# Shaping an antibody against an RNA polymerase alpha subunit

The surface this antibody covers is a patch of helices and adjoining loops, with a largely hydrophobic middle, exposed backbone and charged side chains around the edge. It belongs to DNA-directed RNA polymerase subunit alpha from Caballeronia, and the sequence used may be a single domain of that protein.

Target sequence: MSEEQEPRPRPTRAALHLPRRICNALDRDGLRTIDQLLQVDREHLRTLPGLGPGSVTEIEVALALYGLALKDGGPNE

Starting antibody Fv: VH: QVQLVQSGAEVKKPGASVKVSCKASGYNFTKYFMHWVRQAPGQRPEWMGWIAPDGSYIKYSQKFQDRVNLTRDTSASTVFMELINLRFEDTAIYYCIRQNGNAPWGQGTLVTVSS VL: EIVLTQSPLSLPVTLGQPASISCRSSQDLPKIFGFILLNWFQQRPGQSPRRLIYKASDRDSGVPDRFSGSGSGTDFTLRISRVEAEDIGVYYCMQTFQEPYTFGQGTRLEIK

Predicted starting complex, target first:
Amino acid sequence: MSEEQEPRPRPTRAALHLPRRICNALDRDGLRTIDQLLQVDREHLRTLPGLGPGSVTEIEVALALYGLALKDGGPNE
Amino acid sequence: QVQLVQSGAEVKKPGASVKVSCKASGYNFTKYFMHWVRQAPGQRPEWMGWIAPDGSYIKYSQKFQDRVNLTRDTSASTVFMELINLRFEDTAIYYCIRQNGNAPWGQGTLVTVSS
Amino acid sequence: EIVLTQSPLSLPVTLGQPASISCRSSQDLPKIFGFILLNWFQQRPGQSPRRLIYKASDRDSGVPDRFSGSGSGTDFTLRISRVEAEDIGVYYCMQTFQEPYTFGQGTRLEIK
């Protein structure tokens, strides 16, 4: 297998440039792509080890720079 | 259902300020960023900025950053957009928009700047 | 800043016929997250805009399936398969890939 591939892998979350500790927490929960991240709400993220309220806000701000948001929490959001 | 209800039309003189309110209902106000966009007559819409749900972060378009101030009052489920030092070209309809675009925009607030 | 150029600016159509609206971006809009950050809005006369399409091709909830979006790179298209009277209005493309977010100049759809 060639390791000299010109195209870089496009982990869809990497363009958010989140701190490594946040990336590690998301990876442990299997949230490696933006599509996966957009399927969870902030209450879910608050349950993850290593993510305090400030870290959840960092994620939300990074998404907002691209006009994106976490999933609606609660019953019909 | 999600609703964004804005304050009424305003007529202002050049140099004055305007503060438009946007009252939210039908969803958890503390979970969504709110955007502001304006549309001058015959012009394309212009994005002005957004405010985070808890007010901890605000982003302004570079064009407006010296004159716009976004605030929120969580107890009233309301976001405010203030534009200072008004000019004739600020005549426009101003809209609040909940982030996560499935929600309808606010109904719009006409601000007219005239002498 | 990214400039979005729509064509045509005015589009008269006959009821029941298809319509296509083009949006050209001044720079590539990449699949930065596996999708393209380009939206389409409809603004009916006297109303605020509503979003029809996001991620270049995904319809919003409640949007009729006669609306579809396509495109990549710099060229994007909104298609209406069969125009109805309620489709009168102005259509805007919008990008959120790079701040400031920008809109196209609009395409006015008119029924002949």
């Amino acid at each position: 297998m060639s390791e000299e591939q010109e195209p870089r892998p496009r982990p869809t979350r990497a363009a958010l440039h989140l701190p490594r500790r946040i990336c590690n927490a998301l990876d442990r929960d299997g949230l490696r792509t933006i599509d996966q991240l957009l399927q969870v709400d902030r209450e879910h993220l608050r349950t993850l080890p290593g993510l305090g309220p400030g870290s959840v806000t960092e994620i939300e701000v990074a998404l907002a720079l691209y006009g994106l948001a976490l999933k609606d929490g609660g019953p019909n959001e | 259902q999600v609703q964004l209800v804005q304050s009424g039309a305003e007529v202002k003189k050049p140099g004055a300020s305007v503060k438009v309110s946007c009252k939210a209902s039908g969803y958890n106000f503390t979970k969504y960023f709110m955007h502001w966009v304006r549309q001058a007559p015959g012009q394309r819409p212009e994005w002005m900025g957004w405010i985070a749900p808890d007010g901890s972060y605000i982003k302004y378009s570079q064009k407006f950053q010296d004159r716009v101030n976004l605030t929120r009052d969580t107890s009233a489920s309301t976001v405010f957009m203030e534009l200072i030092n008004l000019r004739f070209e600020d005549t426009a309809i101003y809209y609040c928009i909940r982030q996560n675009g499935n929600a309808p925009w606010g109904q719009g607030t006409l601000v007219t700047v005239s002498s | 800043e990214i400039v979005l150029t729509q064509s045509p600016l005015s589009l008269p159509v006959t009821l029941g016929q298809p319509a296509s609206i083009s949006c050209r971006s001044s720079q590539d809009l990449p699949k930065i997250f596996g999708f393209i950050l380009l939206n389409w809005f409809q603004q009916r006369p006297g109303q605020s805009p509503r979003r029809l399409i996001y991620k270049a091709s995904d319809r919003d909830s409640g949007v009729p399936d006669r609306f579809s979006g396509s495109g990549s790179g710099t060229d994007f298209t909104l298609r209406i398969s069969r125009v109805e009277a309620e489709d009168i209005g102005v259509y805007y493309c919008m990008q959120t890939f790079q701040e400031p977010y920008t809109f196209g100049q609009g395409t006015r759809l008119e029924i002949k």

All structures here are computed, as is every verdict on whether a mutation helps, hurts or leaves binding alone; nothing is measured. Residues are numbered sequentially along each chain. Each variant is made from the parent, meaning the best design so far, and compared with it.

## Heavy-chain Y32D/Q99G with light-chain F33H

What happens when three side chains in CDR-H1, CDR-H3 and CDR-L1 shrink together? Computed binding goes down. In the parent, heavy-chain Tyr32 hydrogen-bonds to target Asp72, heavy-chain Gln99 bonds to the backbone of target Gly67 and Leu68, and light-chain Phe33 lies on a patch including target Ala15, Leu16 and Ile34. The variant has no reliable bound model, and the blame cannot be divided among its mutations.

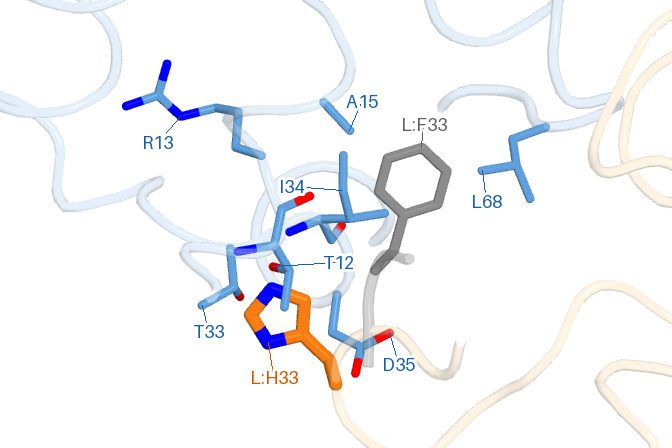
Light-chain F33H laid onto the parent's pose, with the old side chain gray, the new one orange and target residues, including Ala15, Ile34 and Leu68, blue. The close-ups each come from a single predicted structure, whose polar contacts are dashed; the discussion ignores those that don't recur across predictions.

## Light-chain G34Q

Can a CDR-L1 glycine give way to glutamine? The variant ranks lower. Light-chain Gly34 only grazes target Thr12, yet with glutamine there the antibody cannot be placed with confidence. The loop may need glycine's small size or backbone freedom.

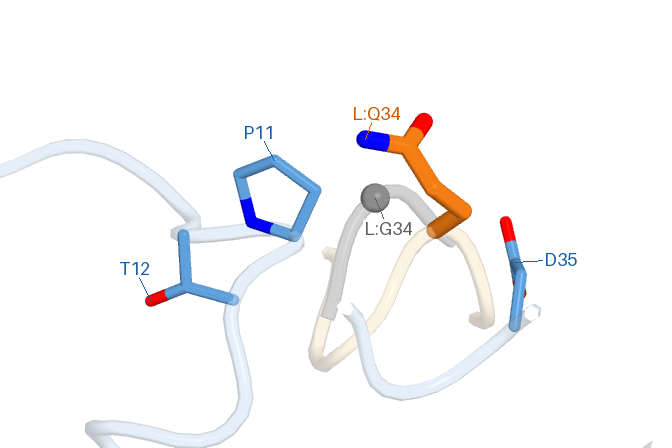
Light-chain G34Q with target Pro11, Thr12 and Asp35.

## Heavy-chain P53H

What does histidine do in place of a CDR-H2 proline? It brings a predicted gain, and this variant becomes the parent. The proline hardly reaches target Arg42, whereas histidine hydrogen-bonds to both Arg42 and Glu60. Its ring can donate and accept hydrogen bonds, which probably suits these oppositely charged partners. Elsewhere, heavy-chain Lys31 gains a salt bridge to target Glu77, and heavy-chain Trp50 meets target Val61.

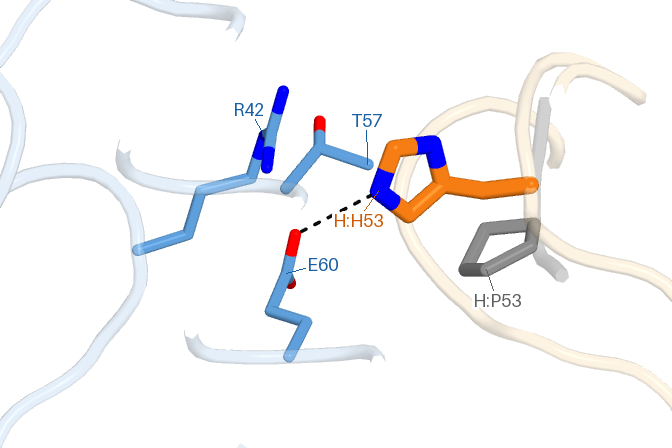
Heavy-chain P53H with target Arg42, Thr57 and Glu60.

## Heavy-chain Q99H

How does histidine compare with glutamine in CDR-H3? Computed binding goes up, and the mutation is carried forward. Both residues bond to the backbone of target Leu68 and rest against Ala69, but histidine also covers target Ala64 and Gly67. A flat ring likely fits closely over such small residues while the hydrogen bond survives.

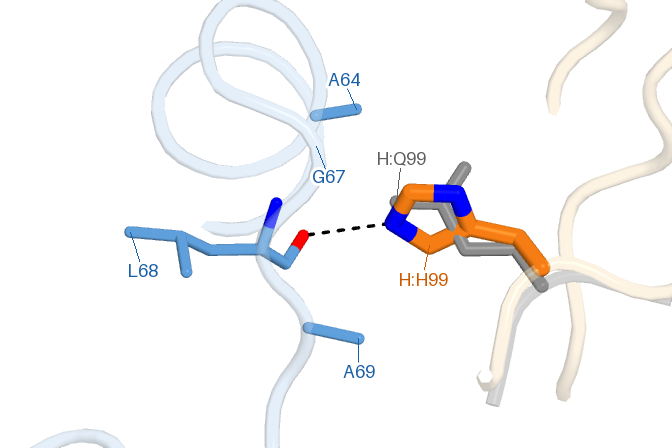
Heavy-chain Q99H with target Ala64, Gly67, Leu68 and Ala69.

## Heavy-chain N100R

And if the next CDR-H3 residue becomes arginine? That is expected to reduce affinity. The asparagine hydrogen-bonds to target Asp72, while arginine lies against target Ala69 and bonds to its backbone. Heavy-chain Trp50 also loses touch with target Val61. The long side chain may fit this spot less well than a short amide.

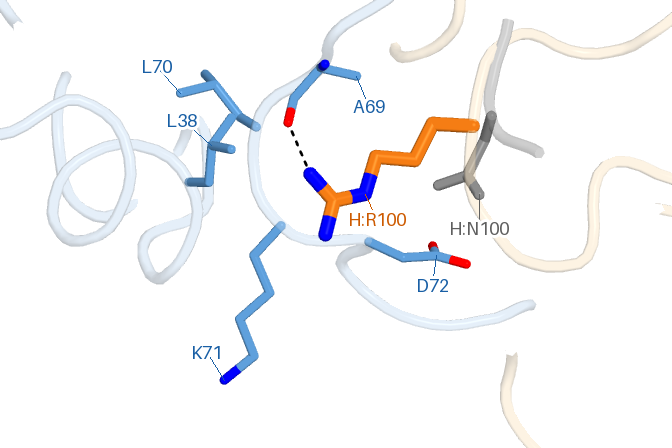
Heavy-chain N100R with target Leu38, Ala69 and Asp72.

## Light-chain Y101F

What follows from removing a single hydroxyl in CDR-L3? A large predicted loss. Light-chain Tyr101 hydrogen-bonds to the backbone of target Ala64, Leu65 and Gly67 in the parent, and the variant finds no dependable placement. Since phenylalanine keeps the ring, the hydroxyl appears to be an anchor.

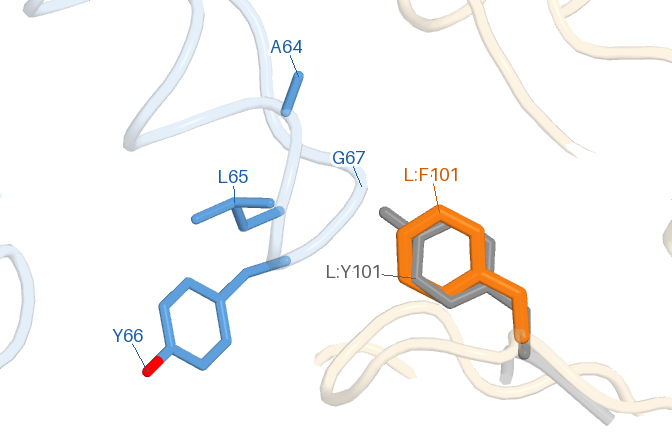
Light-chain Y101F laid onto the parent's pose, with target Ala64, Leu65, Tyr66 and Gly67.

## Light-chain F33Y

What about adding a hydroxyl in CDR-L1? This variant ranks far lower. Light-chain Phe33 nestles among target Ala15, Leu16, Ile34, Tyr66 and Leu68; with tyrosine, the bound arrangement is uncertain. This greasy site probably offers a hydroxyl too little room or no bonding partner.

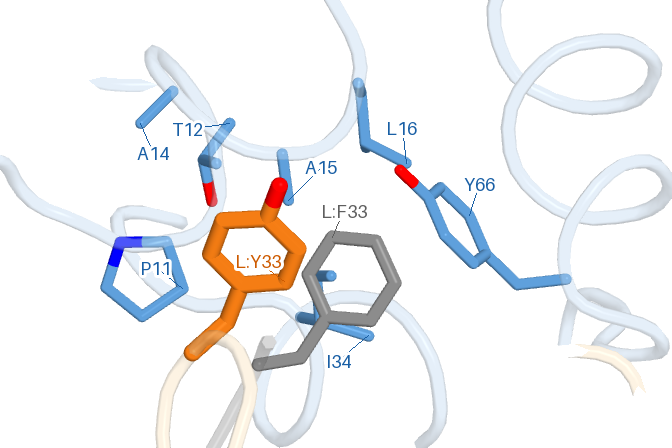
Light-chain F33Y with target Ala15, Leu16, Ile34 and Tyr66.

## Heavy-chain W50Y with light-chain K31F/I32W

How does a smaller aromatic in CDR-H2 combine with two new ones in CDR-L1? Computed binding falls steeply. In the parent, heavy-chain Trp50 covers target Val61 and Ala64, light-chain Ile32 meets target Ala15 and Tyr66, and light-chain Lys31 just brushes target Pro9. Lost packing and crowding are both possible, but there is no trustworthy model of the complex to distinguish them.

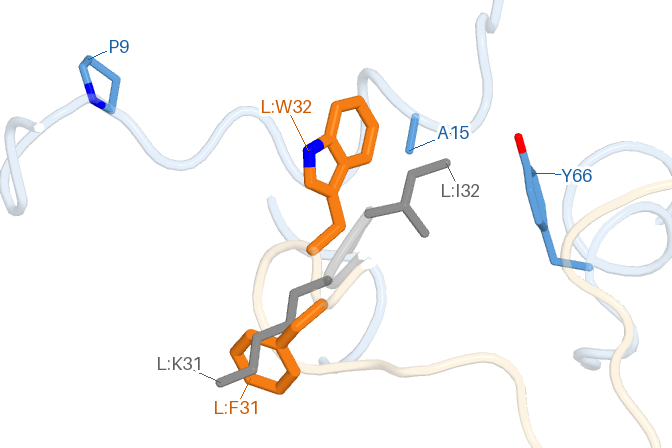
Light-chain K31F/I32W with target Pro9, Ala15 and Tyr66.

## Heavy-chain K31N with light-chain A56S/F97Q

Do neutral polar residues in CDR-H1, CDR-L2 and CDR-L3 shift the balance? The variant ranks about level with the parent, which stays. Heavy-chain residue 31 trades contact with target Glu43 for packing and a hydrogen bond with target Arg42. Light-chain residue 56 still has no steady partner, and light-chain residue 97 still only skims target Tyr66. Losses elsewhere, including the salt bridge from heavy-chain Arg98 to target Asp72, may offset the new bond.

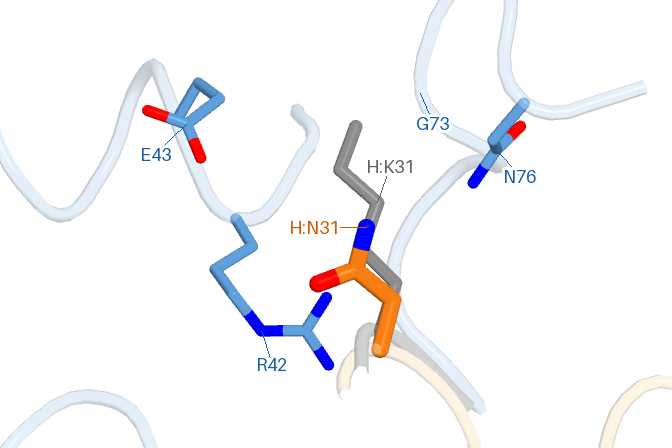
Heavy-chain K31N with target Arg42, Glu43, Gly73 and Asn76.

## Heavy-chain K31N/G101R with light-chain D60T

What if the same asparagine comes with an arginine in CDR-H3 and a threonine in CDR-L2? The predicted gain is large, and all three mutations pass into the parent. Heavy-chain Arg101 hydrogen-bonds to the backbone of target Leu38, where glycine makes no steady contact. Heavy-chain residue 31 again moves from target Glu43 to Arg42, while light-chain residue 60 has no lasting target contact in either form.

Heavy-chain Trp50 and His53 also gain packing against target Leu65 and Thr57, respectively, and heavy-chain Tyr32 loses its packing against target Asp72. Arginine's reach is a plausible contributor, but no variant tests it alone.

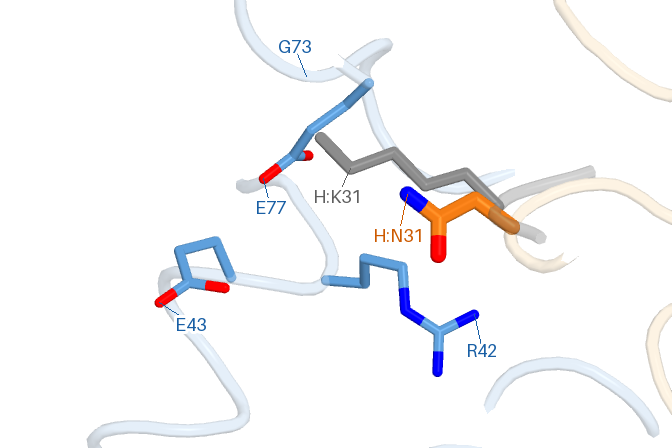
Heavy-chain K31N with target Arg42, Glu43, Gly73 and Glu77.

## Heavy-chain N31K/H99Q/R101G

What comes of returning three heavy-chain positions to their starting residues? Computed binding goes down sharply. Heavy-chain Lys31 forms a salt bridge with target Glu43, but Gln99 gives up the packing against target Ala64 and Gly67, and Gly101 loses the bond to target Leu38. The result supports the parent's residues as a group without ranking them.

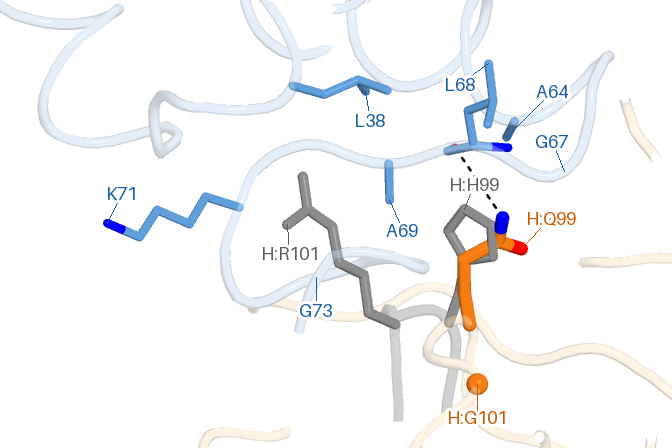
Heavy-chain H99Q/R101G with target Leu38, Ala64, Gly67, Leu68 and Ala69.

## Light-chain I32L

Does it matter where this CDR-L1 side chain branches? Predicted binding is essentially unchanged, and the parent keeps isoleucine. Both residues sit against target Ala15 and Tyr66, suggesting that either medium-sized aliphatic shape serves.

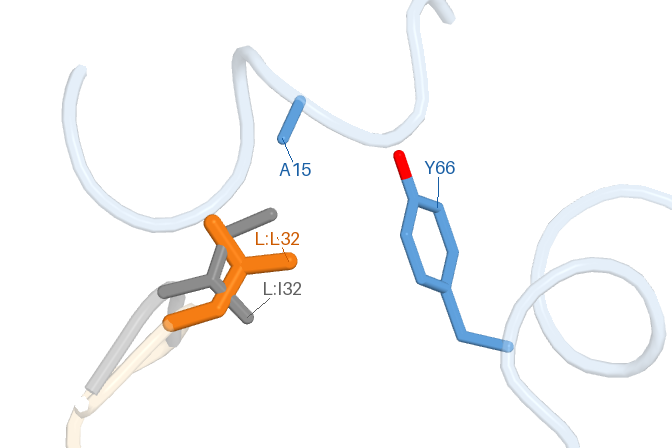
Light-chain I32L with target Ala15 and Tyr66.

## Heavy-chain F33L/H99E/N100Y

How do leucine in CDR-H1 and glutamate and tyrosine in CDR-H3 fare together? They are expected to reduce affinity greatly. The parent's heavy-chain Phe33 lies across target Glu60, Val61 and Ala64, its His99 covers the turn around target Gly67, and its Asn100 bonds to target Asp72. No convincing bound structure emerges, perhaps because all these sites are disturbed at once.

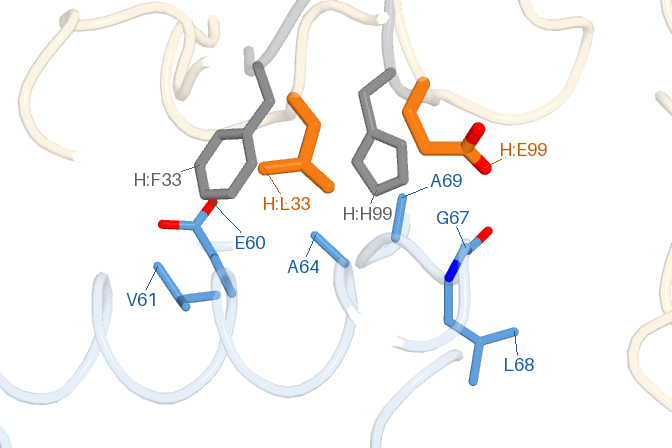
Heavy-chain F33L/H99E laid onto the parent's pose, with target Glu60, Val61, Ala64 and Leu68.

## Heavy-chain F33W/Y57M/H99N

What if the ring in CDR-H1 grows while rings in CDR-H2 and CDR-H3 are removed? The variant ranks far below the parent. Besides heavy-chain Phe33 and His99, it replaces heavy-chain Tyr57, which rests on target Thr57 and Val61. All three touch the same helix, so the fit along it may suffer, although the new contacts cannot be modelled reliably.

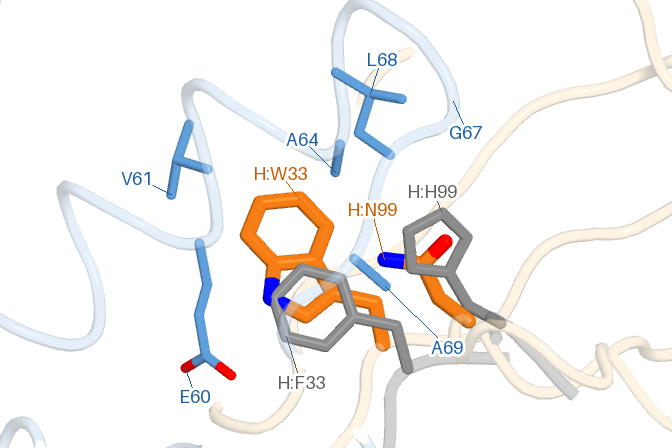
Heavy-chain F33W/H99N with target Glu60, Val61, Ala64 and Leu68.

## Heavy-chain N31K/H53P with light-chain Y101F

Where do two reversions and the CDR-L3 phenylalanine leave the design? With a large predicted loss. The mutations remove the side-chain groups that bond heavy-chain His53 to target Arg42 and Glu60, and light-chain Tyr101 to the backbone of target Leu65. Heavy-chain Asn31, which leans on target Arg42, goes too. The variant has no settled placement, and its outcome agrees with the earlier single mutations at heavy-chain 53 and light-chain 101.

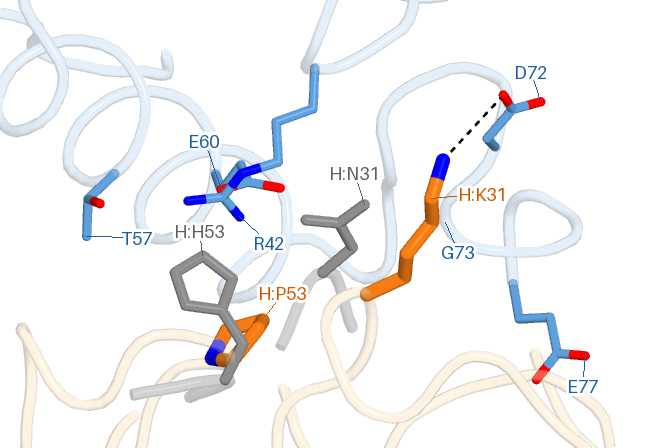
Heavy-chain N31K/H53P with target Arg42, Thr57 and Glu60.

## Heavy-chain N100R

How does this arginine behave now that it has another arginine beside it? Computed binding drops a long way. In place of asparagine's hydrogen bond to target Asp72, it makes a salt bridge to that residue and a bond to the backbone of target Glu77. These contacts look attractive and do not explain the loss. Arginine here ranks lower in both parents, whether or not it reaches Asp72.

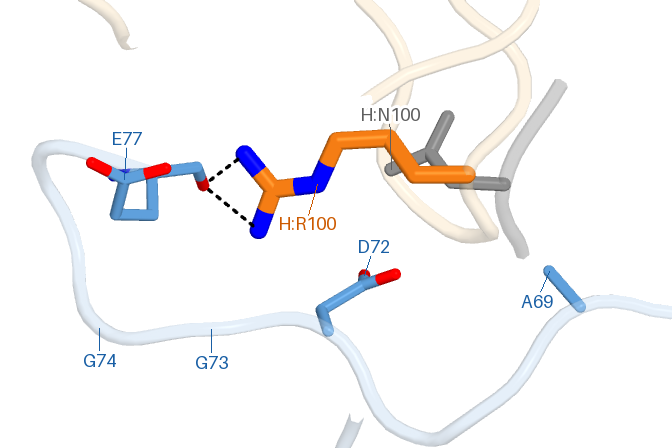
Heavy-chain N100R with target Ala69, Asp72 and Glu77.

## The design with heavy-chain K31N/P53H/Q99H/G101R and light-chain D60T

The best design carries these five mutations. It ranks far higher than the start, and its interface is predicted with confidence.

Final sequence: VH: QVQLVQSGAEVKKPGASVKVSCKASGYNFTNYFMHWVRQAPGQRPEWMGWIAHDGSYIKYSQKFQDRVNLTRDTSASTVFMELINLRFEDTAIYYCIRHNRNAPWGQGTLVTVSS VL: EIVLTQSPLSLPVTLGQPASISCRSSQDLPKIFGFILLNWFQQRPGQSPRRLIYKASDRTSGVPDRFSGSGSGTDFTLRISRVEAEDIGVYYCMQTFQEPYTFGQGTRLEIK

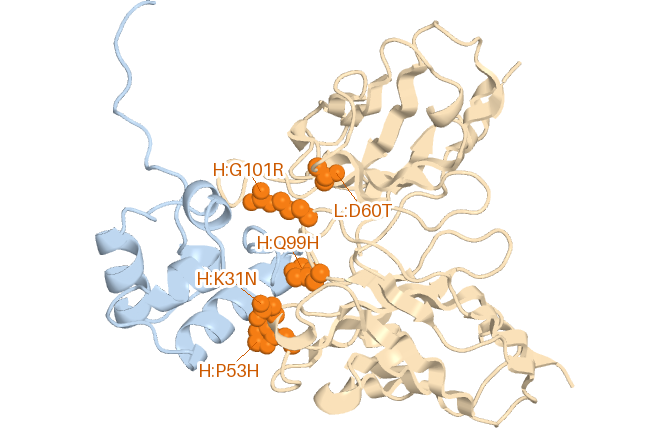
The whole final complex, with the target pale blue, the binder pale orange and side chains that differ from the start as orange spheres.

What, then, does this target want? Around its exposed backbone from Ala64 to Ala69, the predictions favor rings that can also hydrogen-bond: heavy-chain His99 and light-chain Tyr101. At the charged edge they favor compact polar residues, with heavy-chain His53 bridging target Arg42 and Glu60, and heavy-chain Asn100 meeting target Asp72. Heavy-chain Asn31 and the long-reaching Arg101 are favored as part of a set with light-chain Thr60.

On the hydrophobic surfaces, the predictions favor a plain phenyl ring at light-chain 33 and either isoleucine or leucine at light-chain 32. The aromatic heavy-chain Phe33, Trp50 and Tyr57 cover the helix around target Val61 and seem worth keeping, though they are changed only in combinations. The clearest things to avoid are adding a hydroxyl at light-chain 33, removing one at light-chain 101, replacing light-chain Gly34 with glutamine, and putting arginine at heavy-chain 100, even when it offers a salt bridge.